Target, a rhodanese-related sulfurtransferase from Paenibacillaceae: MELIKWLENYYSSNCDGDWEHGYGITICTIDNPGWSIKVNLRETPLENKRPFQKYVVERTENDWVHCRLKDGCFEAFGGPKNLNEILEFFKQWAES

Starting design, a 63-residue minibinder: QPRITPEELVQRVLARVGGGEPTAAALIRMLDEELEDEEYGDASAYFILRAHAEVRRRLRAAQ

Backbone model:
């Protein structure tokens, strides 16, 4: 899909032989109900990008997202069907 | 400087919850708030996830 291709290009554009070995991107499931995403922004063009507005939406027990910048990383958590929403938020912020 | 320990974080969130059954979103929000002034580098998300799982475990055990 277009969003996954965008993420692939973002990842590969930051690969320099060091960043992807020490930093990189992590996407995993959390102890039911959802997803956790971490994008290390250190040594990338996004490291000091501002403004960033924390994105917290709690619609239902299984439909929610929580996106923050913390310790040089974009960190997000969300419900089982909120992965696309998280990635879209990150893309929109990164390109703004 | 002393850092909040995993156990200390869990205890702070358990105290805020009291006897309720918070959603996963509410727990993540509480954990985020308790860690606002702490620095964990690359381990921050992992720390959140471990604490989240432990809080959930303790809430279930108390029922």
């Amino acid at each position: 899909m277009e969003l996954i291709k965008w993420l692939e290009n973002y990842y590969s554009s930051n690969c320099d032989g060091d960043w992807e070995h020490g930093y990189g991107i992590t996407i995993c499931t959390i102890d039911n109900p959802g997803w956790s995403i971490k994008v290390n922004l250190r040594e990338t063009p996004l490291e000091n990008k501002r403004p960033f507005q924390k994105y917290v939406v709690e619609r239902t027990e299984n439909d929610w997202v929580h996106c923050r910048l913390k310790d040089g990383c974009f960190e997000a958590f969300g419900g089982p069907k909120n992965l696309n929403e998280i990635l879209e938020f990150f893309k929109q912020w990164a390109e703004s | 400087q002393p850092r909040i320990t995993p156990e200390e974080l869990v205890q702070r969130v358990l105290a805020r919850v009291g006897g309720g059954e918070p959603t996963a979103a509410a727990l993540i929000r509480m954990l985020d708030e308790e860690l606002e002034d702490e620095e964990y580098g690359d381990a921050s998300a992992y720390f959140i996830l471990r604490a989240h799982a432990e809080v959930r475990r303790r809430l279930r055990a108390a029922q």

The site lies mostly on the target's strands, where Ile30, Trp64 and Phe77 offer hydrophobic surface among charged residues such as Lys38, Arg68, Lys70 and Glu75. The binder meets it with helices 2 and 3 and their connecting loop. All structures and binding outcomes here come from computation, not measurement. Residues belong to the binder unless marked as the target's.

## Design 1

Q: In helix 3, Ala45 touches target Glu75 and Phe77, Tyr46 has no steady partner, and Arg56 pairs with target Asp31. What's the binding verdict on Ala45His, Tyr46Glu and Arg56Tyr?

A: Unfavorable: predicted binding is far weaker, so the start remains the running best. No reliable bound structure emerges to explain why.

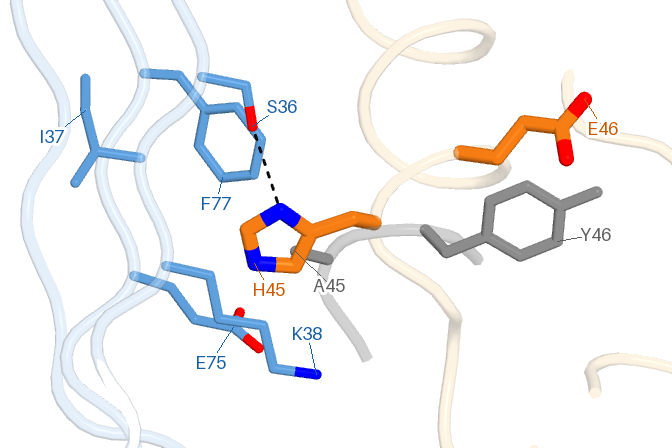
Ala45His and Tyr46Glu, with old side chains gray, new ones orange, and target residues including Lys38, Glu75 and Phe77 blue. Throughout, dashed lines are the polar contacts of just the one model drawn; a bond that most other predictions lack is treated as absent in the text.

## Design 2

Q: Asp32 in helix 2 forms salt bridges with target Lys54 and Arg68 and hydrogen-bonds to target His66. Loop residue Thr5, like Tyr46, lacks steady contacts. After Thr5Ser, Asp32Leu and Tyr46Phe, how well does this binder bind?

A: Less well than before, by prediction. Leu32 rests against target His66, Arg68 and Phe77, but cannot form salt bridges, and Ser44 loses its bond to target Arg68. These polar losses probably outweigh the new contacts, including those Tyr40 gains.

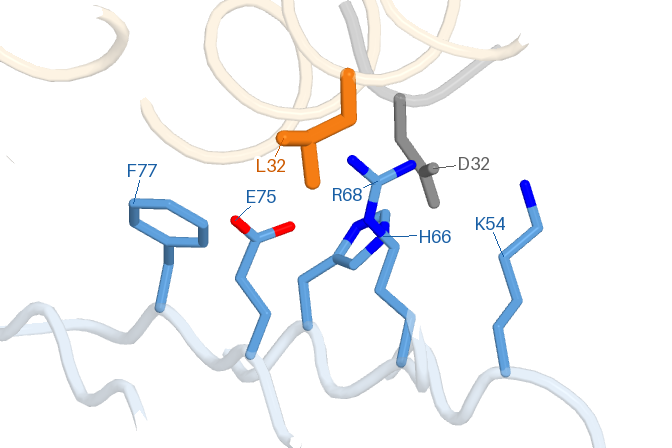
Asp32Leu beside target Lys54, His66, Arg68 and Phe77.

## Design 3

Q: Ala25 in helix 2 lies against target Glu58 and Trp64, the loop backbone at Glu38 bonds to target Lys70, and Arg56 holds target Asp31. What is the net effect of Ala25Leu, Glu38Ala and Arg56Pro?

A: A large predicted loss in binding, with no dependable placement. Leucine may crowd a close fit, and proline may disrupt helix 3.

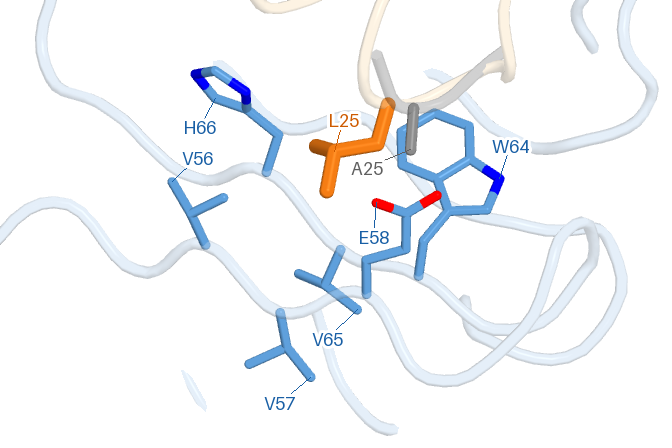
Ala25Leu near target Glu58 and Trp64.

## Design 4

Q: Ala45 sits against target Glu75 and Phe77, while Tyr46 makes no lasting contact. How would just Ala45His and Tyr46Glu change engagement with the target?

A: They greatly weaken predicted engagement and leave the binder's position uncertain. The loss in design 1 therefore does not require Arg56Tyr.

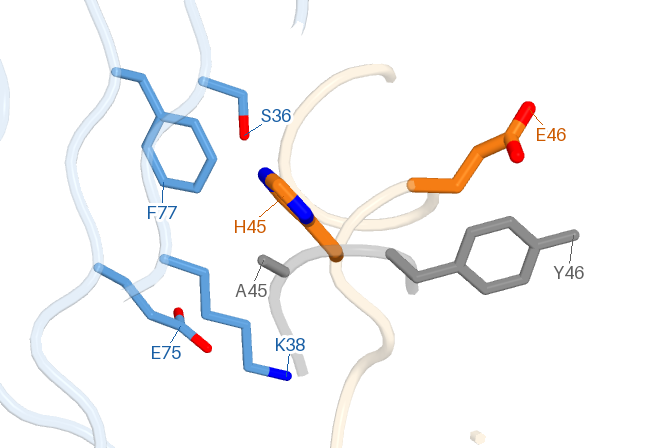
Ala45His and Tyr46Glu with target Ser36, Lys38, Glu75 and Phe77.

## Design 5

Q: Ala26 in helix 2 grazes target Glu58, Asp32 bridges target Lys54 and Arg68, and loop residue Asp42 contacts target Tyr23, Lys38, Asn40 and Arg42. Does the variant with Ala26Val, Asp32Gly and Asp42Thr outperform the running best?

A: No; it is predicted to underperform badly, without a convincing complex. Removing two carboxylates that face positive residues may be costly, and glycine may also loosen the helix.

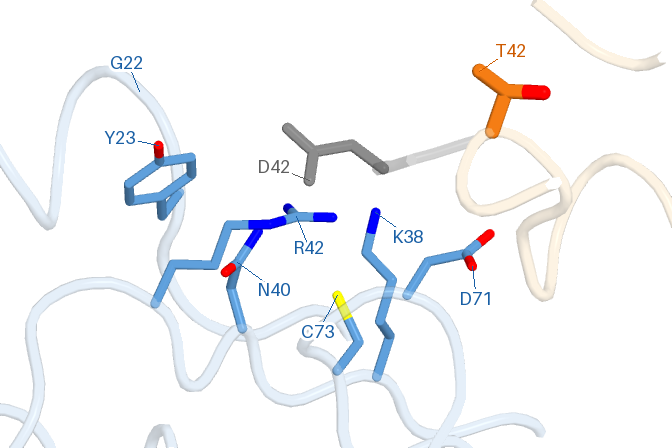
Asp42Thr, overlaid on the earlier pose, near target Tyr23, Lys38, Asn40 and Arg42.

## Design 6

Q: His52 and Ala53 in helix 3 only brush target Asp31. What's the binding verdict on His52Arg and Ala53Ile?

A: Unfavorable: much weaker predicted binding, with no settled placement. Arginine near an aspartate looks attractive, and the original contacts do not explain the loss.

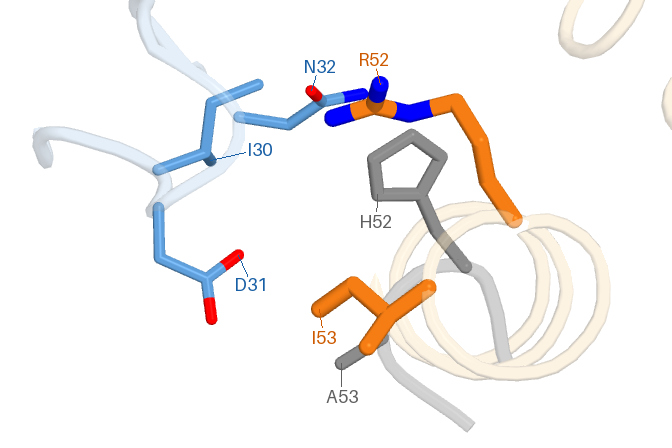
His52Arg and Ala53Ile beside target Ile30, Asp31 and Asn32.

## Design 7

Q: Ile28 in helix 2 nestles against target Trp64, His66 and Phe77, and Arg56 pairs with target Asp31. After Ile28Leu and Arg56Thr, how well does this binder bind?

A: Far less well, according to the prediction, which gives no trustworthy complex. Leucine's different branching may fit the aromatic patch poorly, and threonine may be too short to reach the target.

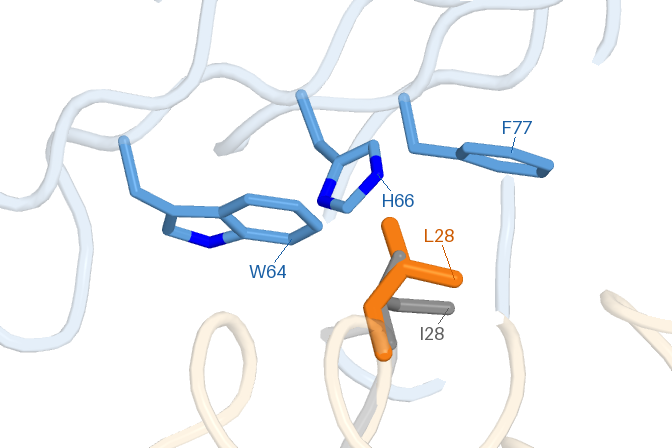
Ile28Leu against target Trp64, His66 and Phe77.

## Design 8

Q: Asp32 pairs with target Lys54 and Arg68, while the loop backbone at Tyr40 and Gly41 bonds to target Asp71. What is the net effect of Asp32Leu, Tyr40Asp and Gly41Ser?

A: A large net loss in modelled binding, with the docking unresolved. Leucine cannot keep the salt bridges, Asp40 may repel target Asp71, and serine may restrict the loop.

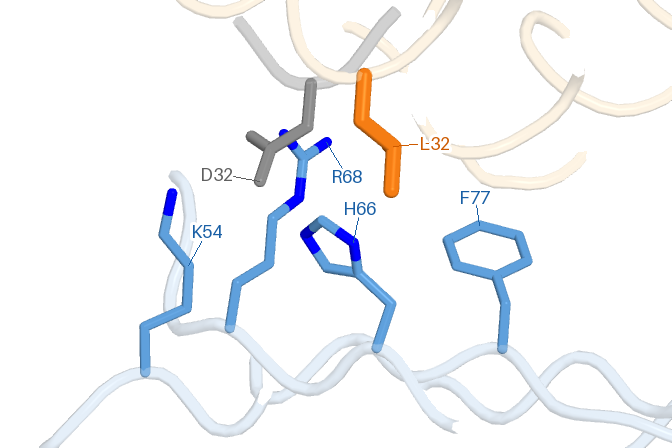
Asp32Leu among target Lys54, His66, Arg68 and Phe77.

## Design 9

Q: Ser44 in helix 3 hydrogen-bonds to target Arg68 and Glu75, and Ala45 touches target Glu75 and Phe77. How would Ser44Asp and Ala45His change engagement?

A: They weaken predicted engagement. His45 bonds to target Ser36, and Asp44 gains a salt bridge with target Arg68. However, Asp44 also sits near target Asp71 and Glu75, where repulsion plausibly outweighs those gains.

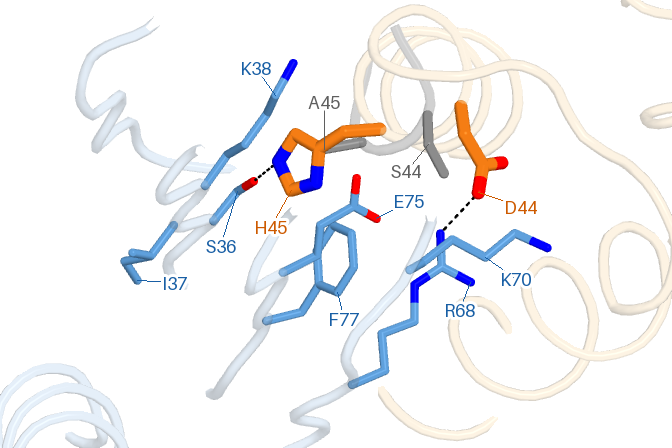
Ser44Asp and Ala45His near target Ser36, Arg68, Lys70 and Glu75.

## Design 10

Q: Ala24 in helix 2 touches target Trp64, loop residue Glu39 skims target Asp71, and Ala45 meets target Glu75 and Phe77. Does the variant with Ala24Gly, Glu39Ser and Ala45His outperform the running best?

A: No; predicted performance is on par, so the starting design stays. Ser39 bonds to target Asp71, and His45 reaches target Ser36 and Lys38. Reduced packing at Gly24 and Leu49 may offset these gains. Histidine at 45 thus appears tolerable in some settings.

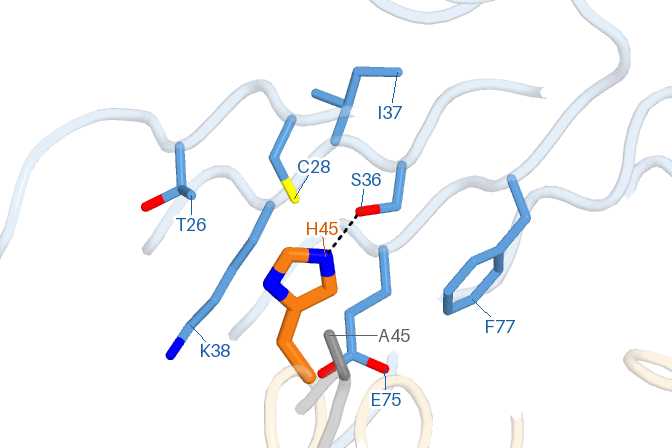
Ala45His with target Ser36, Lys38, Glu75 and Phe77.

## Design 11

Q: In helix 3, Phe47 has no steady partner, His52 grazes target Asp31, and Arg56 forms a salt bridge with that aspartate. What's the binding verdict on Phe47Met, His52Tyr and Arg56Tyr?

A: Favorable: predicted binding is stronger, and all three mutations enter the running best. Tyr52 lies against target Ile30 and Asp31, bonding to the latter's backbone. Tyr56 touches and hydrogen-bonds to target Asn32, while Met47 makes no steady contact. The tyrosines probably suit this target loop by offering both a broad ring and a hydroxyl, though no mutation is tested alone.

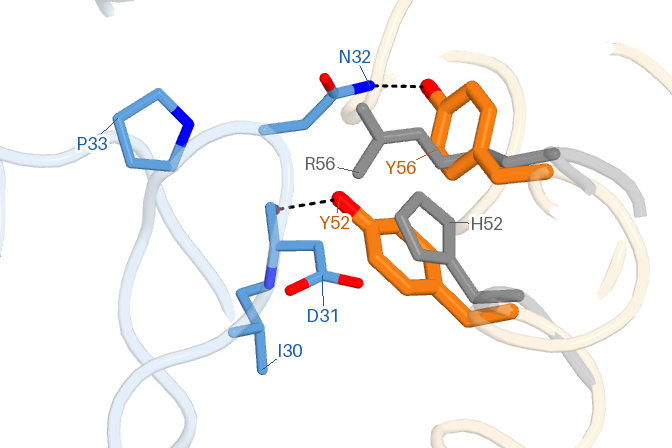
His52Tyr and Arg56Tyr beside target Ile30, Asp31 and Asn32.

## Design 12

Q: Loop residue Gly18 lacks steady contacts, the helix 2 backbone at Glu36 bonds to target Lys70, and Ser44 bonds to target Arg68 and Glu75. After Gly18Arg, Glu36Asp and Ser44Ile, how well does this binder bind?

A: It is expected to bind far less well, and cannot be placed reliably. One possible cause is Ile44, which puts nonpolar bulk where a small hydroxyl sits between charges.

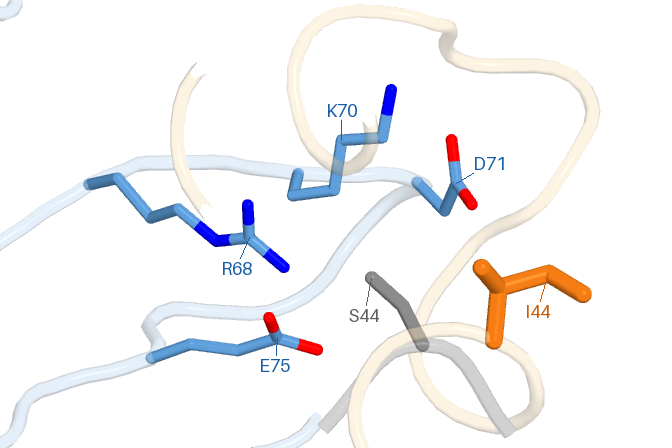
Ser44Ile, overlaid on the earlier pose, near target Arg68, Lys70 and Glu75.

## Design 13

Q: Asp32 bridges target Lys54 and Arg68, while the backbones of Leu35 in helix 2 and Gly41 bond to target Lys70 and Asp71, respectively. What is the net effect of Asp32Gln, Leu35Tyr and Gly41Lys?

A: A large predicted loss, with no clear binding arrangement. Glutamine is polar but uncharged, which hints that charge matters at 32, although the other two mutations may disturb the backbone contacts.

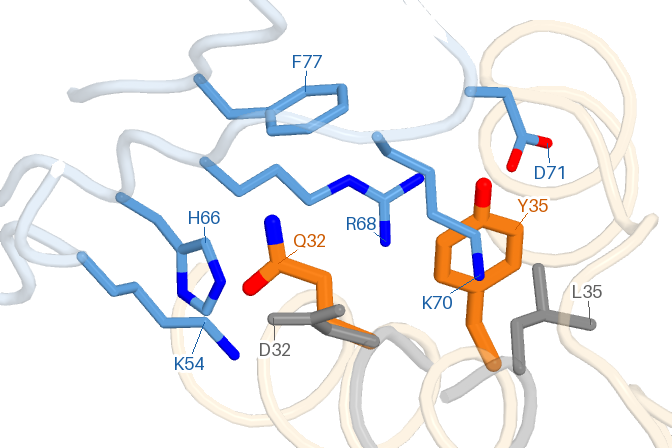
Asp32Gln and Leu35Tyr, overlaid on the earlier pose, near target Lys54, Arg68 and Lys70.

## Design 14

Q: Asp32 and Ser44 both hold target Arg68, within a polar network that includes target Lys54, His66 and Glu75. How would Asp32Ile and Ser44Ile change engagement?

A: They sharply weaken modelled engagement, and no credible complex appears. The likely reason is that isoleucine side chains supply neither charge nor hydrogen bonds to this network.

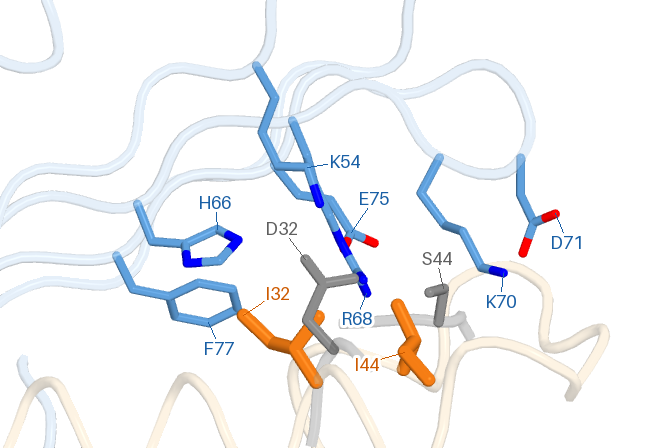
Asp32Ile and Ser44Ile among target Lys54, His66, Arg68 and Glu75.

## Design 15

Q: Ala45 touches target Glu75 and bonds to it through the backbone, while Tyr46 has no steady partner. Does the variant with Ala45Arg and Tyr46Glu outperform the running best?

A: Yes; it is predicted to bind better and becomes the running best. Arg45 keeps the backbone bond, hydrogen-bonds to target Ser36, and lies along target Lys38, Glu75 and Phe77. Glu46 forms a salt bridge with target Lys38. Arginine may balance the added negative charge better than the histidine of designs 1 and 4, though those designs also differ elsewhere.

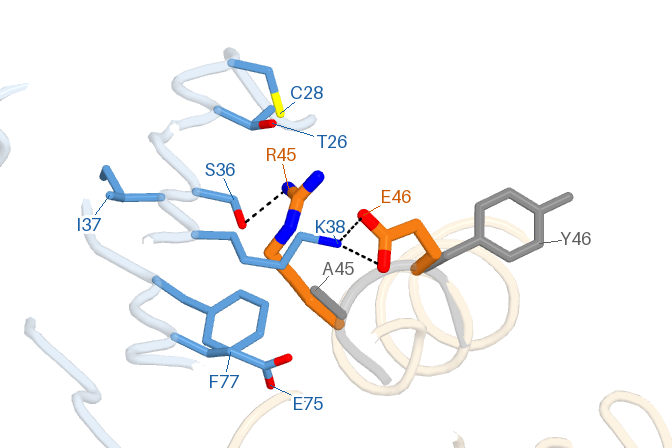
Ala45Arg and Tyr46Glu with target Ser36, Lys38, Glu75 and Phe77.

## Design 16

Q: Asp32 pairs with target Lys54 and Arg68, Asp42 bonds to target Lys38 and Asn40, and Ser44 contacts target Arg68 and Lys70. What's the binding verdict on Asp32Ile, Asp42Glu and Ser44Ile?

A: Unfavorable: far weaker predicted binding. Ile32 meets target His66, Arg68 and Phe77, and Glu42 pairs with target Lys38, but Ile44 holds nothing steadily. The binder shifts, and Leu35 and Glu38 lose their backbone bonds to target Lys70, suggesting that the original polar residues keep it aligned.

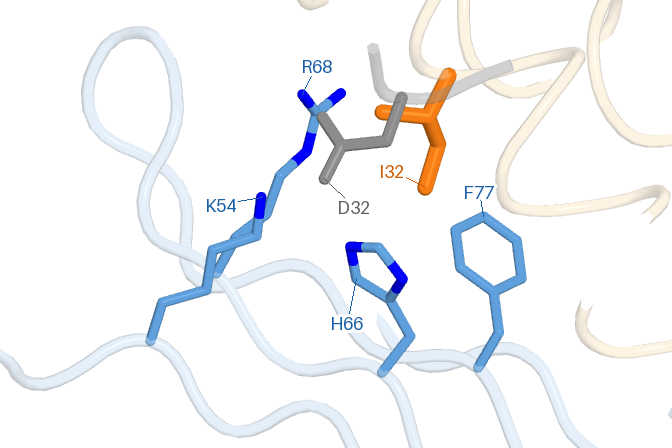
Asp32Ile beside target Lys54, His66, Arg68 and Phe77.

## What this target wants

Design 15 is the best overall. It carries Ala45Arg, Tyr46Glu, Phe47Met, His52Tyr and Arg56Tyr, and is predicted to bind far better than the start.

Final sequence: QPRITPEELVQRVLARVGGGEPTAAALIRMLDEELEDEEYGDASREMILRAYAEVYRRLRAAQ

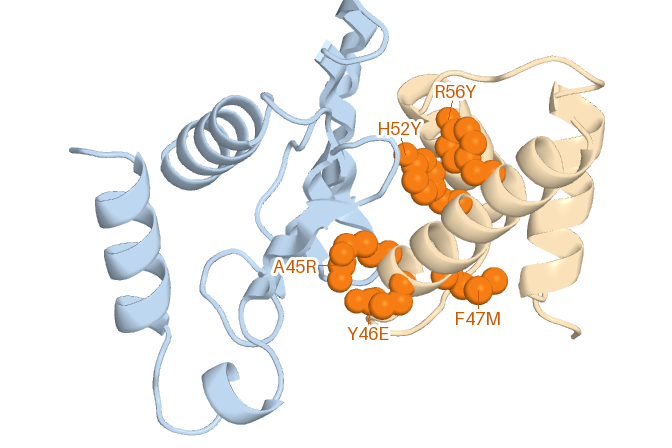
The final complex, with the target pale blue, the binder pale orange, and side chains that differ from the start as orange spheres.

On helix 2, the predictions favor small Ala24 and Ala25 against target Trp64, Ile28 on the aromatic patch, Arg29 opposite target Glu58, and negative Asp32 by target Lys54 and Arg68. They also favor keeping Asp42, a small polar Ser44, and the backbone bonds to target Lys70 and Asp71.

On helix 3, they favor Arg45 together with Glu46 near target Lys38, hydrophobic Ile48 and Leu49 over target Phe77, and tyrosines at 52 and 56 along target Ile30 to Asn32.

They disfavor designs that remove the charge at 32, put isoleucine or aspartate at 44, replace Gly41, combine His45 with Glu46, or place proline at 56. Because every design changes several residues, these preferences are firmer for combinations than for single mutations.